Designing a minibinder against a Pseudomonas aeruginosa antitoxin

The target is the antitoxin Xre-like helix-turn-helix domain-containing protein from Pseudomonas aeruginosa.

Target sequence: MSALIKERPSADAVLAKAVLAAREQLGLTQLELAGIVGVDRSAISRWKTQGLRVDSKTGELALLLVRVYRALYALFGGPDQCLDRRQQLHFVG

Starting binder, the first lead: SERNRRQIFDLFNLVKILYPIVKLIYAIQGNKEGLEKLDKKFEKIQKEVEKGEVSKDKIVEFLKELLNVIDVNVSPEDREKFAKLLKKNN

Here is the predicted structure of the unmutated complex.
Amino acid sequence: MSALIKERPSADAVLAKAVLAAREQLGLTQLELAGIVGVDRSAISRWKTQGLRVDSKTGELALLLVRVYRALYALFGGPDQCLDRRQQLHFVG
Amino acid sequence: SERNRRQIFDLFNLVKILYPIVKLIYAIQGNKEGLEKLDKKFEKIQKEVEKGEVSKDKIVEFLKELLNVIDVNVSPEDREKFAKLLKKNN
Repeated sequence: MSALIKERPSADAVLAKAVLAAREQLGLTQLELAGIVGVDRSAISRWKTQGLRVDSKTGELALLLVRVYRALYALFGGPDQCLDRRQQLHFVG
Repeated sequence: SERNRRQIFDLFNLVKILYPIVKLIYAIQGNKEGLEKLDKKFEKIQKEVEKGEVSKDKIVEFLKELLNVIDVNVSPEDREKFAKLLKKNN
């Protein structure tokens, strides 16, 4: 119930928004995101409405992905500069 | 399990994204020792991933190590220099 009161978004909701934004900016598919954080794709679909538990192994890995995005953003100065993990430094493995 | 191996592979792909950035940082600093140690650690972990002999925790710790180097060494002043260098490769 309190999650429906928009006084202050929960940490779980904030993390869910952050990791989904990171996915989009890094050009990851939902399947690749699911692999990184160790969940099924169906769990990702539910994050938009249910949030992502900060106090979980999945949440820790999601936060790590957000850190990767923020590091690249700091280096490249914007979302356009972070379009693909391969564009700026030849990230092909 | 297959799910665990998939996760390790995907986490290592994040390492592969950050690794050349940290190499560039060390090269700009003239830190030859740091670069050599980084290359050796990356190659060792890469082989362990290929053999299925690495834990998820080990890859996460390496990823955190790389992120910490970036956090410490990318100041606002240095950011413009990095952006120019990275755009030359585009």

All structures and outcomes here are computed predictions, with nothing measured in a lab.

1. Binder edits I21L, V60F and L67E: good idea or bad idea? Prediction: bad idea; binding drops sharply. In the lead, I21 meets target L75, V60 meets target L64, and L67 lies against target R67 and V68. The mutant has no reliable pose. A charge beside target V68 may be costly, but no edit is isolated.

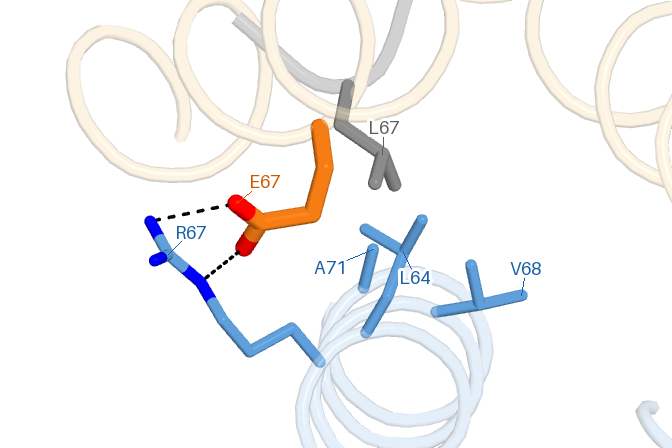
L67E near target L64, R67, V68 and A71, with the old side chain gray, the new one orange and target residues blue. Throughout, dashed lines are the polar contacts of just the one model drawn; a bond that most other predictions lack is treated as absent in the text.

2. Does the R3E, L14E, I21M mutant gain or lose affinity against the current lead? Prediction: it loses a great deal. Binder L14 sits among target I36, L65 and V68, a greasy site that probably suits glutamate poorly. R3E also reverses a charge near target D40. The new contacts are too uncertain to read.

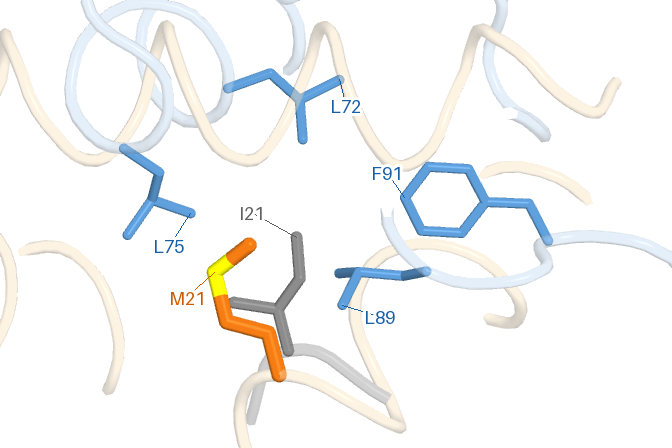
I21M overlaid on the earlier pose, with target L72, L75, L89 and F91.

3. Do L14F, I17D and L67W make a better binder? Prediction: no, a far worse one. On binder helix 1, I17 touches target L72 and F91. Aspartate there, plus two bulky rings elsewhere, could disrupt hydrophobic packing, though the mutant cannot be placed with confidence.

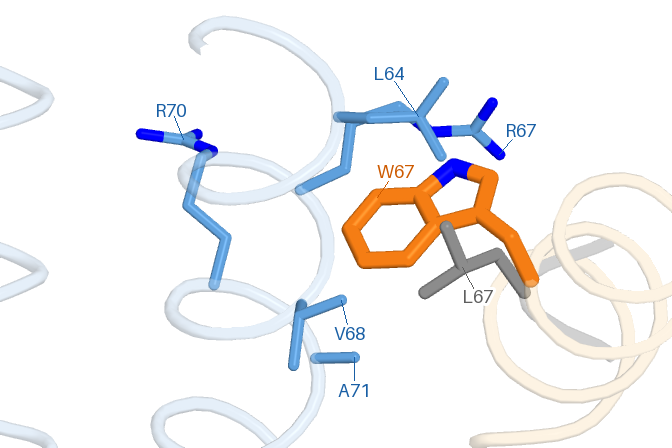
L67W overlaid on the earlier pose, with target L64, R67, V68 and A71.

4. Where does the D10L, N68D, A83L mutant belong: stronger binder, weaker binder or no change? Prediction: stronger binder. L10 meets target G35 and I36 as aspartate does, but offers them a nonpolar surface. On binder helix 3, D68 turns a hydrogen bond with target R67 into a salt bridge. L83 only grazes target R85. The credit cannot be divided, and all three edits enter the current lead.

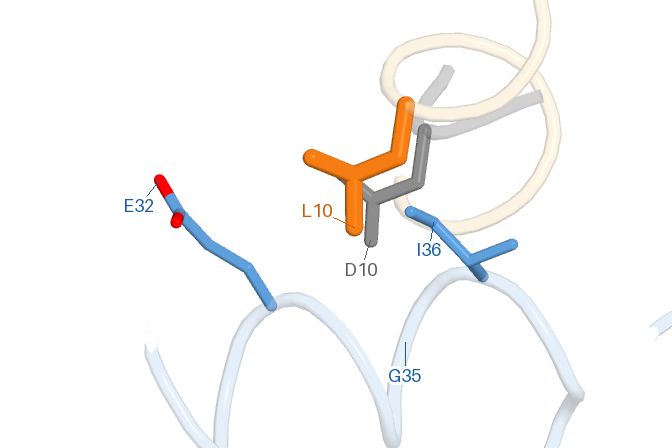
D10L with target E32, G35 and I36.

5. True or false: the R3V, L10I, L83I mutant binds less tightly than the current lead? Prediction: true, much less tightly. V3 gives up the salt bridge to target D40, and binder L14 loses target L65. Yet I10 adds target F91 and I83 reaches target L75 and F76, so the contacts do not explain so large a fall.

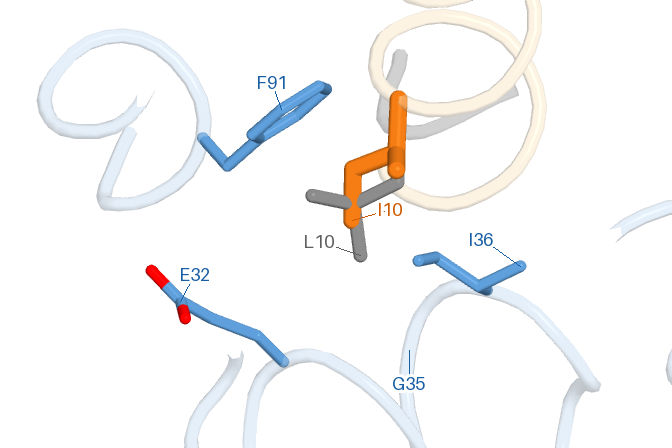
L10I with target E32, G35, I36 and F91.

6. Are L11M, L67A and D71S a good or bad idea for binding? Prediction: bad idea; binding drops. Alanine gives up most of binder L67's packing against target R67 and V68, while S71 loses the salt bridge to target R67. These losses on helix 3 plausibly outweigh M11's new contact with target L61.

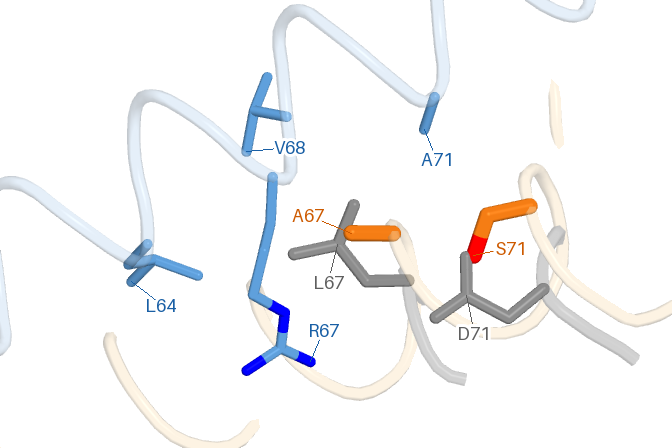
L67A and D71S with target L64, R67, V68 and A71.

7. Is affinity gained or lost with I21E, L67F and R79Y? Prediction: lost, by a wide margin. Binder I21 nestles against target L75, F76 and L89, and R79 also leans on target L75. No dependable pose emerges, but burying glutamate in that hydrophobic patch is a likely penalty.

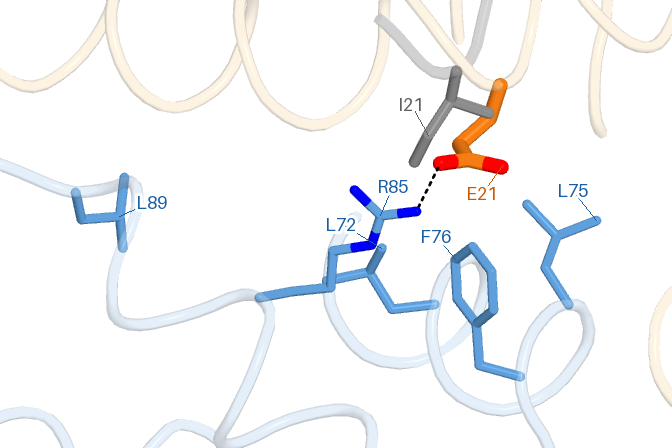
I21E with target L72, L75, F76 and L89.

8. Do L14P, V74S and F82Y improve this binder? Prediction: no, they make it far worse. P14 trades target I36 and L65 for target V68 and L89, and proline may distort helix 1. In the binder's loop, S74 lets go of target L75, which Y82 now touches.

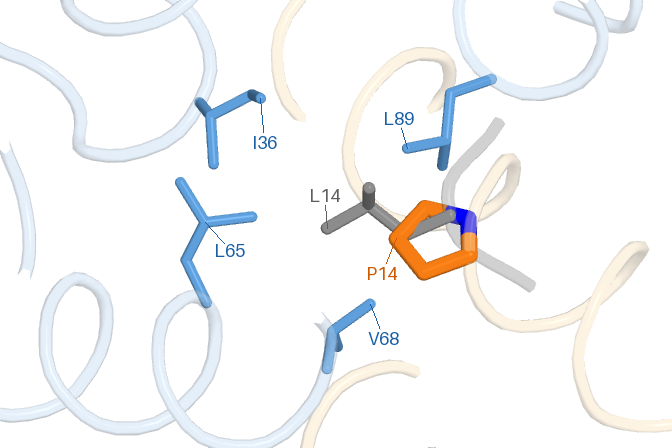
L14P with target I36, L65, V68 and L89.

9. Stronger, weaker or unchanged: which describes the L10I, L14M, I21A mutant? Prediction: much weaker. I10 loses target G35, and M14 shifts from target I36 and L65 to target V68 and L89. A21 keeps target L75 but falls short of target F76 and L89. All three remain nonpolar, which suggests that shape and reach matter too.

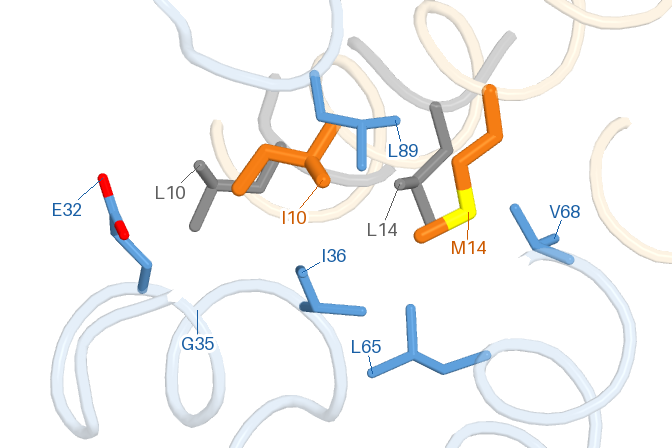
L14M and L10I with target G35, I36, L65, V68 and L89.

10. True or false: R3S, F82L and L86K weaken binding? Prediction: false; binding is roughly equal. S3 loses target V39 and the salt bridge to target D40, so that bridge appears dispensable. On binder helix 4, F82 and L86 have little contact to lose. The current lead stays.

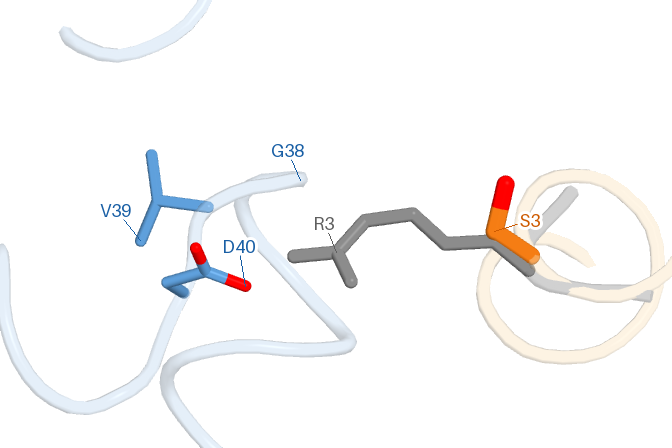
R3S with target G38, V39 and D40.

11. How about R6N, I17V and L63A: good idea or bad? Prediction: neither; binding holds steady. Binder R6 has only glancing contacts to give up. V17 keeps target L72 and adds target Q88 and L89, while A63 still meets target L64. Smaller nonpolar residues seem tolerated here, but the edits are not kept.

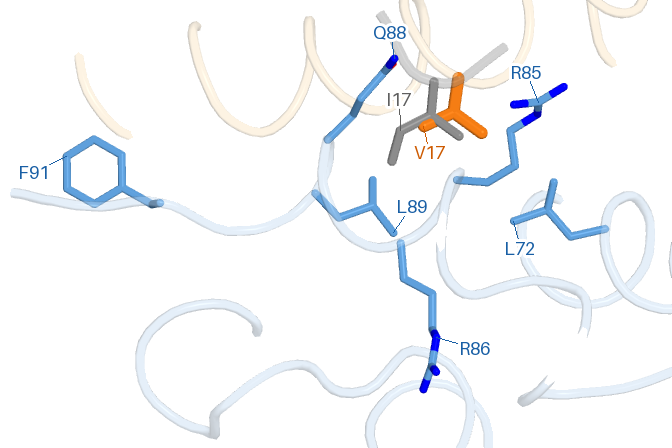
I17V with target L72, Q88 and L89.

12. Does the R6F, A27E, V74L mutant gain or lose affinity? Prediction: neither; affinity is conserved. F6 settles against target G35 and F91, position 27 stays off the interface, and L74 touches target L75 as valine does. The added contacts bring no clear benefit, and the current lead stands.

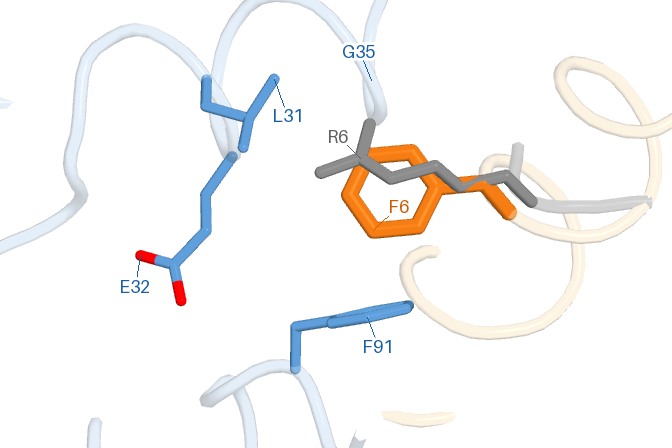
R6F with target L31, E32, G35 and F91.

13. Is the binder better with R3Y, L18M and L67W? Prediction: no, it is far worse. Binder L18 and L67 both rest on target V68, and tryptophan may crowd that shared site. This remains an inference, since the mutant has no trustworthy pose.

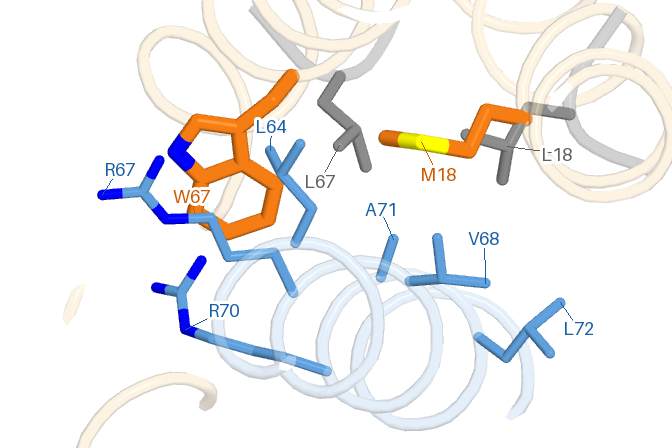
L67W and L18M overlaid on the earlier pose, with target R67, V68, A71 and L72.

14. Which bin takes I21F, V74L and L86Y: stronger, weaker or no change? Prediction: stronger binder. F21 keeps target L75 and F76 and exchanges target L89 for L72. Y86 rests against target F76, which leucine only brushes, while L74 eases away from target L75. The two rings plausibly cover this hydrophobic patch better, though neither is tested alone. All three edits join the current lead.

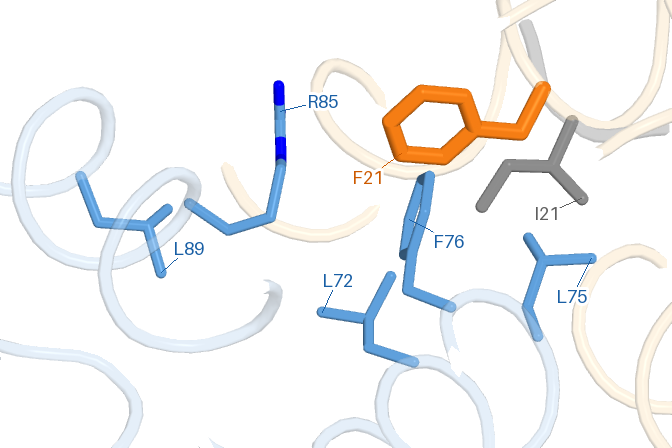
I21F with target L72, L75, F76 and L89.

15. True or false: the F9R, L74A, Y86F mutant binds less tightly than the current lead? Prediction: false; the two are about equal. Position 9 has no lasting contact either way, and binder A74 meets target A74. F86 keeps target F76 and adds target D84 and R85, suggesting that the tyrosine hydroxyl is unnecessary. The edits are left behind.

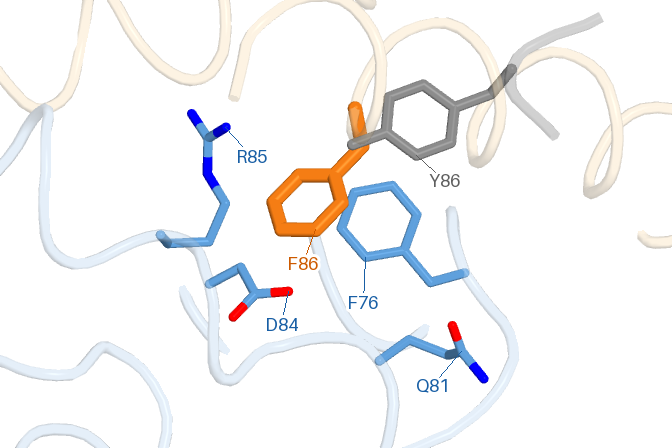
Y86F with target F76, D84 and R85, the old binder overlaid on the new pose.

16. F21M, I25E and D71L: good or bad for binding? Prediction: bad; affinity falls steeply. M21 retains the ring's target partners, but L71 cannot form the salt bridge to target R67, and E25 loses a faint contact with target L75. Binder L18, L63 and K64 also shed contacts. The lost charge pair and looser packing may both contribute.

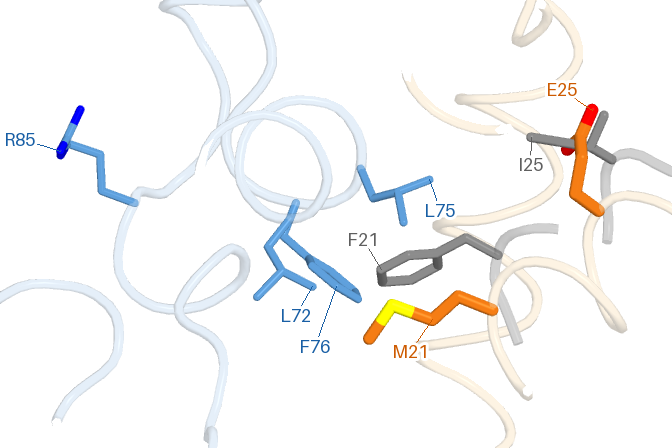
F21M and I25E with target L72, L75, F76 and R85.

17. Do R3H, F21L and L63K raise or lower affinity? Prediction: they lower it greatly. Binder L63 lies on target L64 and V68, where lysine would bring a charge into nonpolar surroundings. F21L removes the ring from target L72, L75 and F76. Either could hurt, but there is no reliable pose to check.

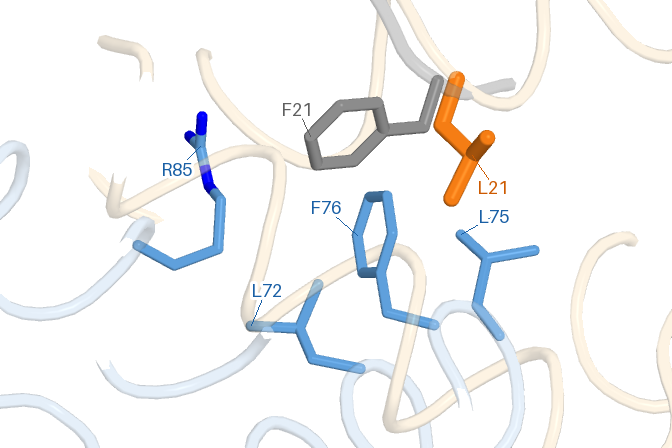
F21L overlaid on the earlier pose, with target L72, L75 and F76.

18. Do F21L, L67F and I70V give a better binder? Prediction: no, a worse one. L21 keeps only target F76, and V70 loses target L75. F67 spreads onto target L64 and A71, but binder D68 loses its salt bridge to target R67. The extra bulk apparently cannot make up for these losses.

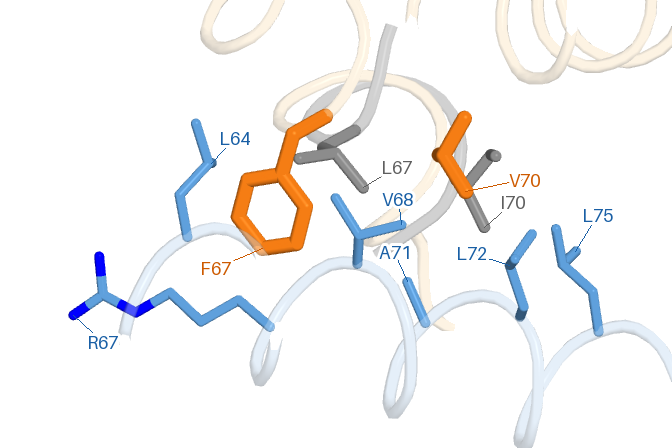
L67F and I70V with target L64, R67, V68, A71 and L75.

The best design overall is mutant 14, which carries D10L, I21F, N68D, V74L, A83L and L86Y. It is predicted to bind far better than the start, with a confidently modelled interface.

Final sequence: SERNRRQIFLLFNLVKILYPFVKLIYAIQGNKEGLEKLDKKFEKIQKEVEKGEVSKDKIVEFLKELLDVIDVNLSPEDREKFLKLYKKNN

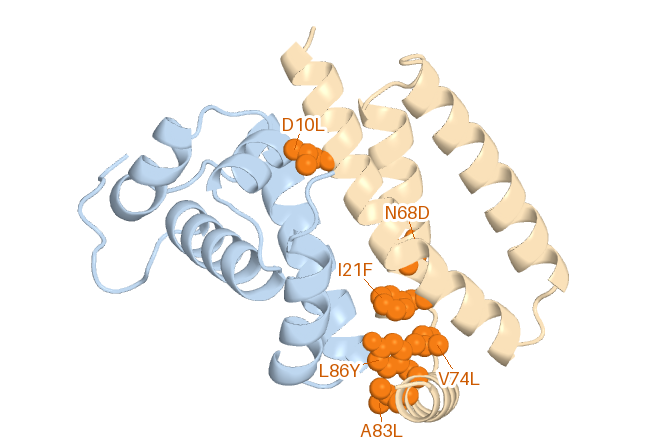
The final complex, with the target pale blue, the binder pale orange and side chains that differ from the start as orange spheres.

The predictions favor a broad hydrophobic face with acidic partners for target R67, although grouped edits make each preference an inference. On binder helix 1, that means leucines at 10 and 14 around target I36, and phenylalanine at 21 against target L72, L75 and F76. On helix 3, they favor a nonpolar residue at 63, leucine at 67, and aspartates at 68 and 71. On helix 4, either tyrosine or phenylalanine at 86 suits target F76. Binder positions 6, 9 and 27 appear more forgiving.

The predictions disfavor designs with charges at binder positions 14, 17, 21, 63 or 67, proline at 14, or no acid at 71. Even nonpolar swaps call for care: every mutant that replaces L10, L14 or L67 is predicted to bind more weakly.